How does a binder grip a surface where greasy and charged groups lie side by side? This site, on the PLAT domain of putative lipoxygenase 5 from rice (Oryza sativa subsp. japonica), mixes valines, prolines and aromatic rings with acidic and basic residues. Covering the nonpolar groups is favorable, but burying a charge without a partner is costly.

The target sequence is: ARAVVTVRRRRKEDAKDRFAEQLDALADRVGRSVLLELVSTETDPRKGTPKKSKPSALVGWFDKKDVKAERVVYTAEFAVDAGFGEPGAVTVLNRHQREFYIESIVVEGFPTGPAHFTCNSWVQPTRVSRDRRVFFS

The binder is a nanobody, which starts as: QVQLQESGGGLVQPGGSLRLSCAASGFTFSGGWASWVRQAPGEGREWVSYIHWSVGITYYADSVKGRFTIARDNVKNTLYLLMDSLKSDDTAVYYCAREYWQLSPSGLLELKLVWGQGTQVTVSS

Predicted complex (target, then binder):
Amino acid sequence: ARAVVTVRRRRKEDAKDRFAEQLDALADRVGRSVLLELVSTETDPRKGTPKKSKPSALVGWFDKKDVKAERVVYTAEFAVDAGFGEPGAVTVLNRHQREFYIESIVVEGFPTGPAHFTCNSWVQPTRVSRDRRVFFS
Amino acid sequence: QVQLQESGGGLVQPGGSLRLSCAASGFTFSGGWASWVRQAPGEGREWVSYIHWSVGITYYADSVKGRFTIARDNVKNTLYLLMDSLKSDDTAVYYCAREYWQLSPSGLLELKLVWGQGTQVTVSS
């Protein structure tokens, strides 16, 4: 399965923001900056909690350096088995230096077709907020 | 079996326009990225443009920005490349490439990539 994440590039008004943005872009390229999990609509009968995928890191689909683009698309790949069920939620952990704005997440690779998660939200760095963000379909 | 059929290539004068089409058949589950790639004589392949089938966001190589437009038609299952203001540098074989999800025997969907056979675009006086 694949999550397709549309991120709106924040507008920069000072040099500090531009420097932090460059650091976040570099961290993103090494695959540690933003972690996603898929959460099933089905419960794991052994644990009594919803089934979850292993965490997967966002990567740029195109290793392109259009720093002026208003939107950037990132993807995360998931190896889920047939028993996972359908994605009911997506969690996001932001290990970037700065917050970023997610417009949407689309999860593909399930027989029921693409699952859409409207986000339109800022996602805070873990140093600011320890909680994972959760988006429901 | 998923198949791609490209059309719309040909000979055109500099400054002219062409519309390439890439019709797909045999898909069960559309999705992923769709793209145009070109190869000029004696050169490697160059990615021209991408569109995400589900999301609709697009990307273009710098060499074609403002002149080319990628589009998809989900009903006709067809990918397009609208080429305006053509230059001699645009002379190449243009290939479409499409990702798609294929149901495996295990019941999981697997992401696959299929290529068309190409269509020639020649820009010459």
């Amino acid at each position: 399965a694949r999550a397709v994440v549309t991120v709106r590039r924040r507008r920069k008004e000072d040099a500090k923001d531009r420097f932090a943005e460059q650091l976040d872009a570099l961290a993103d390229r090494v695959g540690r900056s933003v972690l996603l999990e898929l959460v099933s609509t089905e419960t794991d009968p052994r644990k009594g909690t919803p089934k979850k995928s292993k965490p997967s890191a966002l990567v740029g689909w195109f290793d392109k350096k259009d720093v002026k683009a208003e939107r950037v698309v990132y993807t995360a790949e998931f190896a889920v088995d047939a028993g996972f069920g359908e994605p009911g939620a997506v969690t996001v952990l932001n290990r970037h230096q700065r917050e970023f704005y997610i417009e949407s997440i689309v999860v593909e690779g399930f027989p029921t077709g693409p699952a859409h998660f409207t986000c339109n939200s800022w996602v805070q760095p873990t140093r600011v907020s320890r909680d994972r963000r959760v988006f429901f379909s | 079996q998923v198949q791609l059929q490209e059309s719309g290539g040909g000979l055109v004068q500099p400054g002219g326009s062409l519309r390439l089409s890439c019709a797909a058949s045999g898909f069960t589950f559309s999705g992923g990225w769709a793209s145009w790639v070109r190869q000029a004589p004696g050169e490697g392949r160059e990615w021209v443009s991408y569109i995400h089938w589900s999301v609709g966001i697009t990307y273009y190589a710098d060499s074609v920005k403002g002149r080319f437009t990628i589009a998809r038609d989900n009903v006709k299952n067809t990918l397009y490349l609208l080429m305006d203001s053509l230059k001699s540098d645009d002379t190449a074989v243009y290939y479409c490439a499409r990702e798609y999800w294929q149901l495996s025997p295990s019941g999981l969907l697997e992401l696959k990539l299929v290529w068309g056979q190409g269509t020639q675009v020649t820009v010459s006086s």

Residues are numbered sequentially along each chain, not by an antibody scheme. All structures and outcomes here are predictions, with no experimental measurements behind them. Each design is built from and compared with the working design, the best so far.

What happens with W101N, which replaces a CDR3 tryptophan lying against the target's Ala1, Arg2, Glu108 and Gly109? The design ranks far lower, and the nanobody cannot be placed reliably on the target. A small amide probably cannot replace an indole broad enough to cover both backbone and the stems of charged side chains.

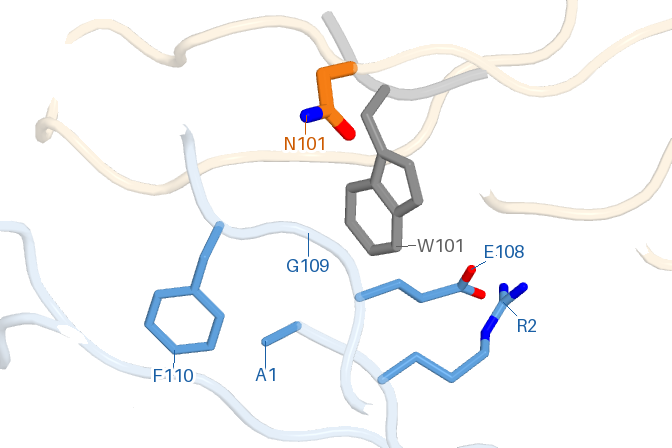
W101N is shown with the old side chain in gray, the new one in orange, and target Ala1, Arg2, Glu108, Gly109 and Phe110 in blue. Dashes in these pictures mark polar contacts in a single prediction; a bond that most other predictions lack is treated as absent in the text.

Leu109, also in CDR3, rests on the target loop of Gly109, Phe110 and Pro111, so how does L109W fare? It is a poorer predicted binder. The tryptophan keeps only Pro111 of those partners, suggesting that it fits the loop less closely.

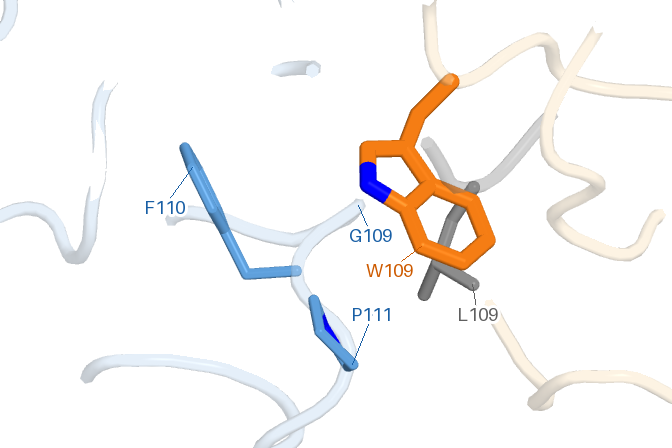
L109W is shown beside target Gly109, Phe110 and Pro111.

What of Y50M with S106I, where CDR2's Tyr50 leans on target Phe62 and CDR3's Ser106 grazes target Ala82? The ranking is about the same, and neither mutation is kept. Met50 reaches target Trp61 as well as Phe62, while Ile106 stays peripheral. Position 50 seems not to require a ring.

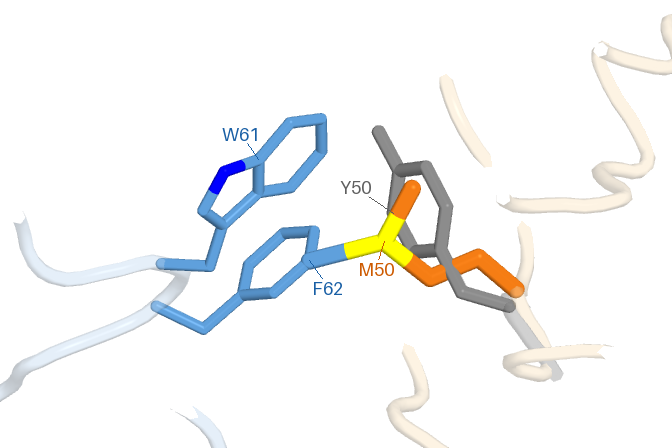
Y50M is shown with target Trp61 and Phe62.

In CDR1, Trp33 contacts target Trp61, Phe62 and Val73, while CDR3's Leu108 meets target Asp81 and Ala82. What follows from W33F with L108W? The pair is predicted to bind worse. Phe33 lies against target Val73 and Thr75, and Trp108 against target Ala79, Val80 and Asp81. Binder Ser54 loses its hydrogen bond to target Glu108, which may contribute, though neither mutation can be singled out.

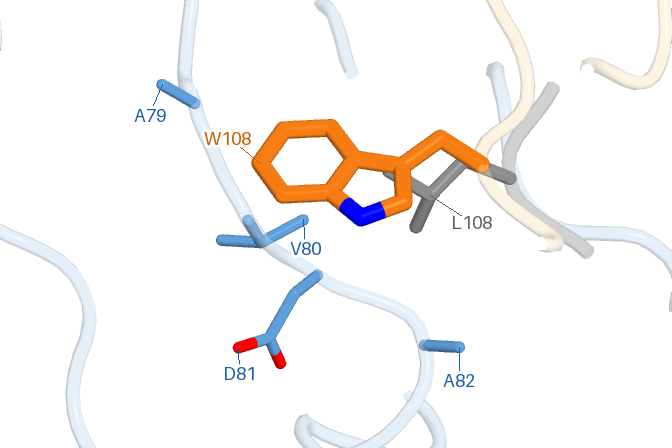
L108W is shown near target Ala79, Val80, Asp81 and Ala82.

Does Y50F, which removes the hydroxyl from the ring touching target Phe62, make a difference? Predicted binding is essentially unchanged, so Tyr50 stays. Like methionine, phenylalanine contacts target Trp61 and Phe62, implying that nonpolar bulk is sufficient here.

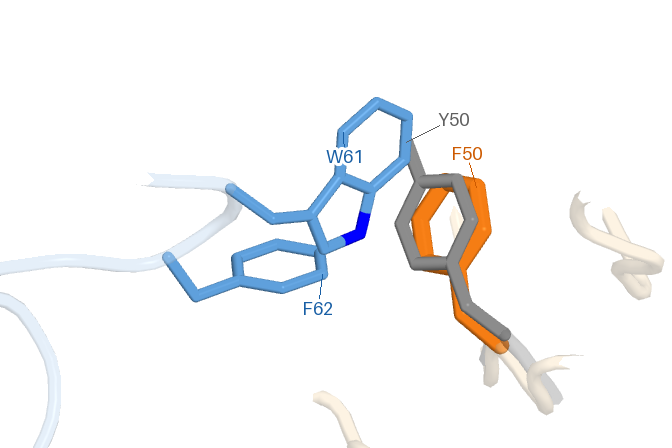
Y50F is shown beside target Trp61 and Phe62.

Binder Ser54 hydrogen-bonds to target Glu108, binder Glu99 forms a salt bridge with target Arg2, and binder Leu108 and Leu109 cover target Asp81, Ala82 and the Phe110 loop. What do S54Y, E99Q, L108N and L109F do together? They give a far poorer predicted binder with no dependable binding geometry. Disturbing polar pairs and nonpolar packing at once may be too much, but the individual costs are unknown.

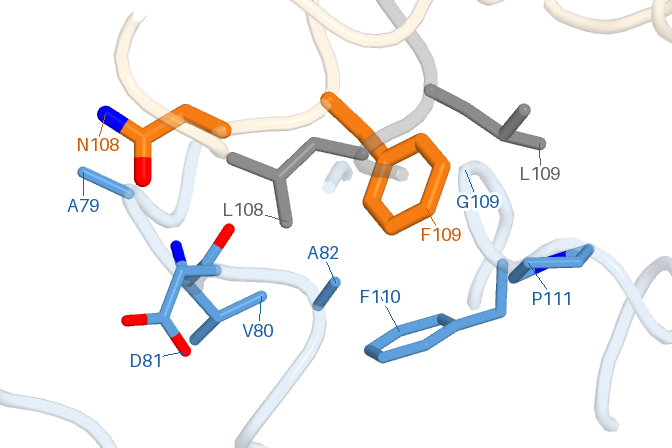
L109F and L108N are shown with target Ala79 to Ala82 and Gly109 to Pro111.

And L109K, which puts a charge where leucine meets target Gly109, Phe110 and Pro111? This design ranks lower. Lysine still reaches all three, so the cost may lie in drawing a charged group partly out of water.

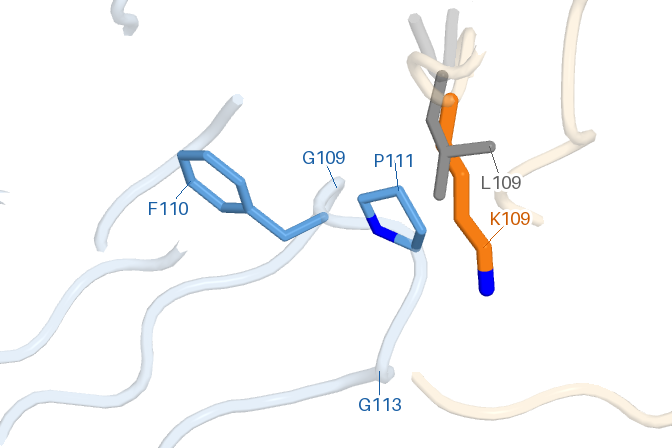
L109K is shown with target Gly109, Phe110, Pro111 and Gly113.

What if W33F, L108Q, L109W and L111P come together? They change the tryptophan on target Trp61, Phe62 and Val73, the leucines on target Asp81, Ala82 and the Phe110 loop, and CDR3's Leu111, which brushes target Arg2. The combination is predicted to bind worse. Phe33 contacts target Arg2, Trp61, Phe62 and Thr75, Gln108 hydrogen-bonds to target Asp81, Trp109 misses target Phe110, and the new proline still only brushes Arg2. Target Glu108 loses its bond to binder Ser54 and lies near binder Glu99, a possible source of repulsion.

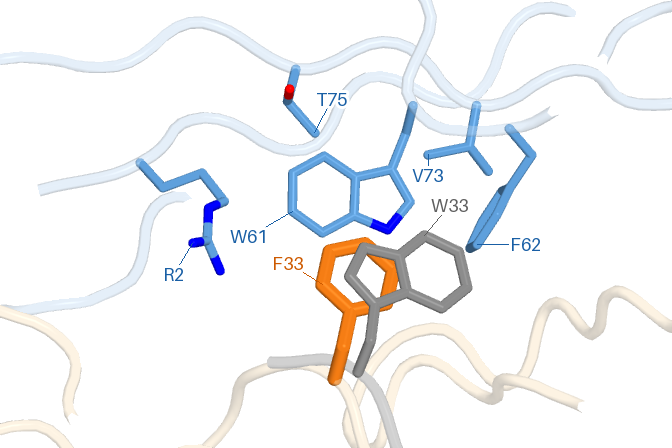
W33F is shown among target Arg2, Trp61, Phe62, Val73 and Thr75.

How about W33V with S106T, shrinking the residue on target Trp61, Phe62 and Val73 and adding a methyl to the one grazing target Ala82? This ranks higher and becomes the working design. Val33 hardly reaches target Arg2, and Thr106 remains marginal. In CDR2, however, His52 moves from target Val4 to Val73, while Val55 gains target Val4 and Ile57 gains target Thr6. Removing the ring may let CDR2 settle against these strands, although the two mutations are not tested separately.

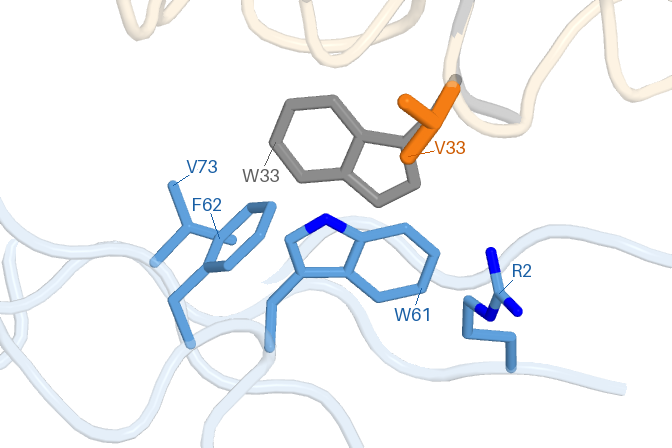
W33V is shown with target Arg2, Trp61, Phe62 and Val73.

What comes of G31S, T58A, Q102G and L103I? CDR1's Gly31 only skims target Glu108, and CDR2's Thr58 and CDR3's Gln102 and Leu103 have no lasting contact. The result is a better predicted binder, and all four join the working design. Ser31 sits against target Glu108 and Pro114, Ile103 lightly touches target Ala82 and Pro111, and Ala58 and Gly102 still lack steady partners. Binder Gly107 gains a backbone hydrogen bond with target Ala82, hinting that a reshaped CDR3 contributes.

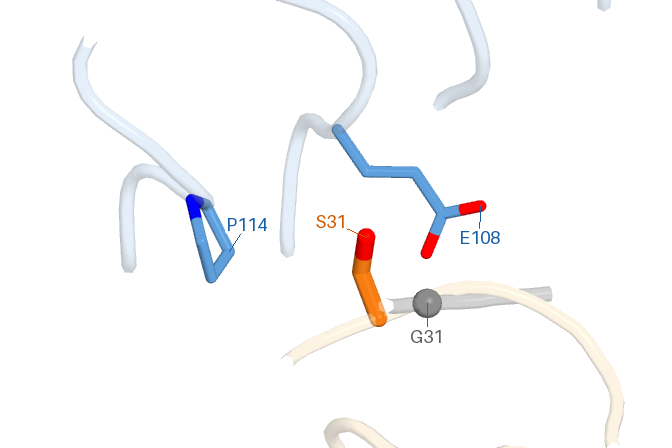
G31S is shown beside target Glu108 and Pro114.

Binder Leu108 now rests on target Asp81, while binder Leu109 contacts target Val80, Asp81, Ala82 and Phe110 and bonds to Val80 backbone to backbone. How do L108K and L109H perform here? The design ranks lower. Lys108 scarcely reaches the target, and His109 keeps Phe110 but hydrogen-bonds to the backbone of target Gly109 instead. The loosened hold on target Val80 to Ala82 is a likely cause.

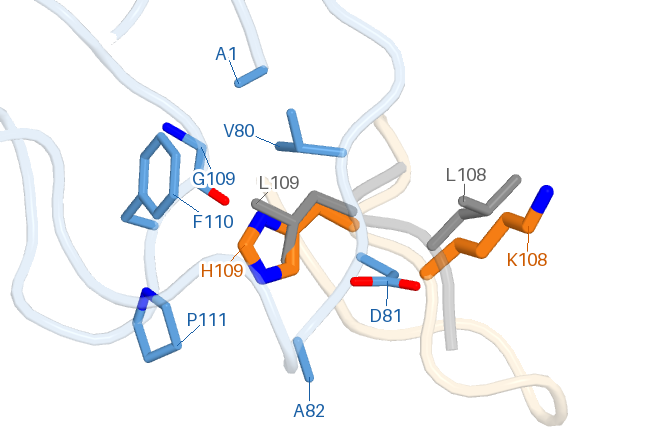
L109H and L108K are shown with target Ala1, Val80 to Ala82 and Gly109 to Pro111.

What does L109W do in this setting, with the leucine bridging target Val80 and Phe110? It ranks about level and is not kept. Tryptophan again contacts only target Pro111, but binder Phe29 picks up target Thr112, Gly113 and Pro114, perhaps offsetting the loss. A mutation's cost can depend on the design that carries it.

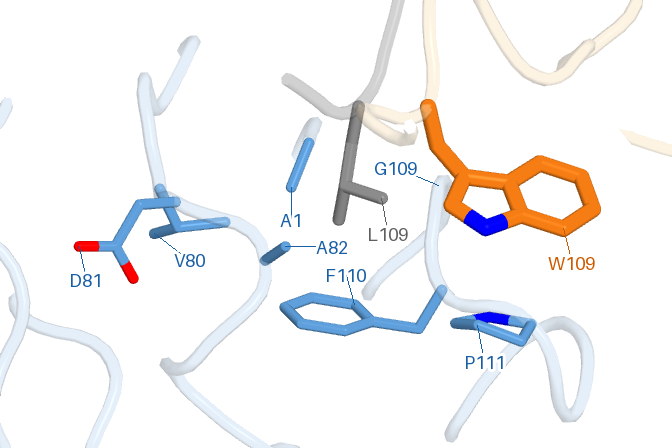
L109W is shown among target Ala1, Val80 to Ala82 and Gly109 to Pro111.

And if L109Q replaces that same bridging leucine with an amide? Predicted binding is worse. Glutamine lies on target Gly109, Phe110 and Pro111, and the backbone bonds to target Val80 and Ala82 disappear. A polar side chain apparently holds CDR3 less well against that stretch.

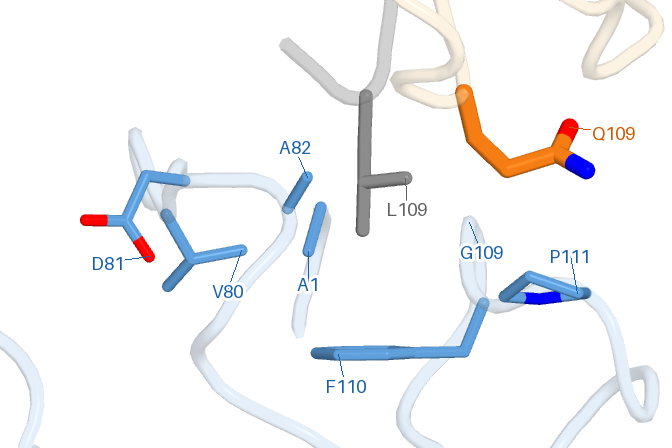
L109Q is shown near target Ala1, Val80 to Ala82 and Gly109 to Pro111.

What does L111P do alone, given that binder Leu111 only brushes target Arg2? It is predicted to bind better and enters the working design. The proline makes just as little contact, but binder Leu108 gains target Ala79 and Val80. Target Glu108 regains its bond with binder Ser54 and is no longer close to binder Glu99, though it loses a hydrogen bond with binder Trp101. Proline restricts the backbone and may steady CDR3, a benefit that is absent or masked in the earlier combination.

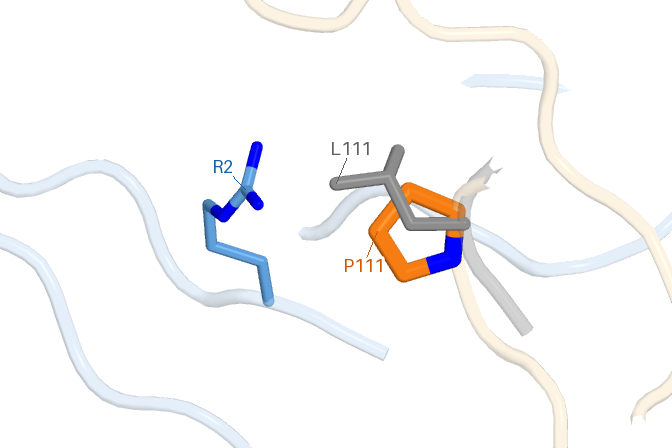
L111P is shown beside target Arg2.

What about S30I, S31H, I57E and W101Y? Binder Ser30 and Ser31 lie by target Pro114, with Ser31 also on target Glu108. Binder Ile57 contacts target Arg71 and Val73, and binder Trp101 covers its patch around target Arg2 and Glu108. The design ranks far lower, and no trustworthy complex emerges. Losing the tryptophan is a plausible cause, given W101N, but the other mutations may share responsibility.

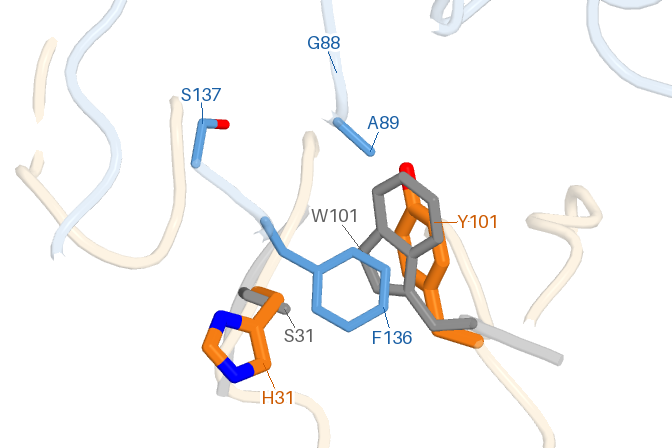
W101Y and S31H are shown with the old binder laid onto the new pose, near target Gly88, Ala89, Phe136 and Ser137.

CDR2's Tyr59 contacts target Lys64 and Val67 and hydrogen-bonds to the backbone of target Val73. Binder Trp101, Leu108 and Leu109 cover the target's first residues, Ala79 to Ala82 and Glu108 to Phe110. Where do Y59W, W101T, L108N and L109Q lead? This is a far poorer predicted binder, whose position on the target is uncertain. Making three CDR3 side chains polar probably removes much of the hydrophobic contact, while the effect of Y59W cannot be separated.

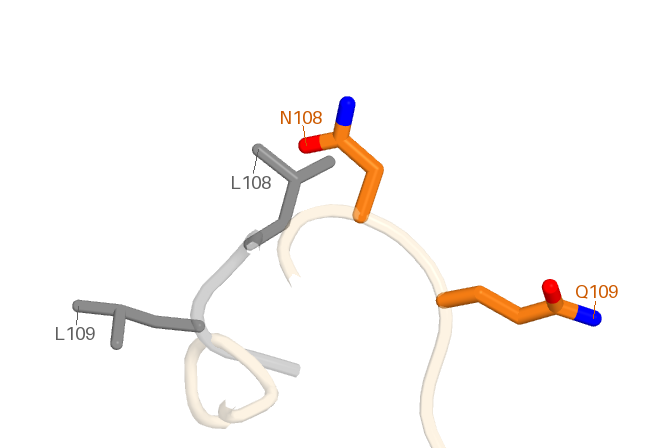
L109Q and L108N are shown with the old binder laid onto the new pose and no target residue close enough to draw.

Does branching matter in L109I, where leucine touches target Val80, Asp81, Ala82, Gly109 and Phe110 and makes backbone bonds with target Ala1 and Val80? The design ranks slightly lower, so leucine stays. Isoleucine keeps both bonds and all that packing except with Val80, suggesting a small mismatch in shape.

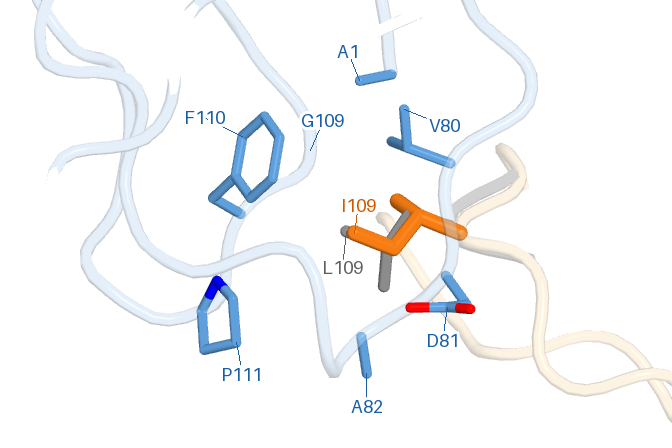
L109I is shown with target Ala1, Val80 to Ala82 and Gly109 to Pro111.

The best design overall carries G31S, W33V, T58A, Q102G, L103I, S106T and L111P. It ranks far higher than the start, and its interface is predicted with confidence.

Its sequence is: QVQLQESGGGLVQPGGSLRLSCAASGFTFSSGVASWVRQAPGEGREWVSYIHWSVGIAYYADSVKGRFTIARDNVKNTLYLLMDSLKSDDTAVYYCAREYWGISPTGLLEPKLVWGQGTQVTVSS

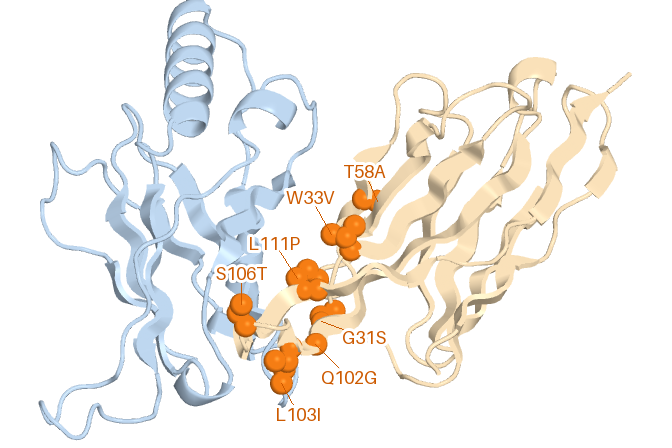
The final complex is shown with the target in pale blue, the binder in pale orange and the side chains that differ from the start as orange spheres.

What, then, does this target want? The predictions favor a CDR3 with a broad tryptophan at 101, over target Arg2 and Glu108, and a leucine at 109, between target Val80 and Phe110, with its backbone hydrogen-bonded to the target. The best design also keeps nonpolar Leu108, pairs Glu99 with target Arg2, and offers Ser54 and the Gly32 backbone to target Glu108. Its His52, Val55, Ile57 and Tyr59 line the target's strands, though none of these supporting roles is tested alone.

The predictions also favor proline at binder position 111 and, alongside their companion mutations, valine at 33 and serine at 31, while position 50 accepts tyrosine, phenylalanine or methionine. They argue against replacing binder Trp101 or putting polar or charged side chains at 109, where extra bulk brings no predicted gain either.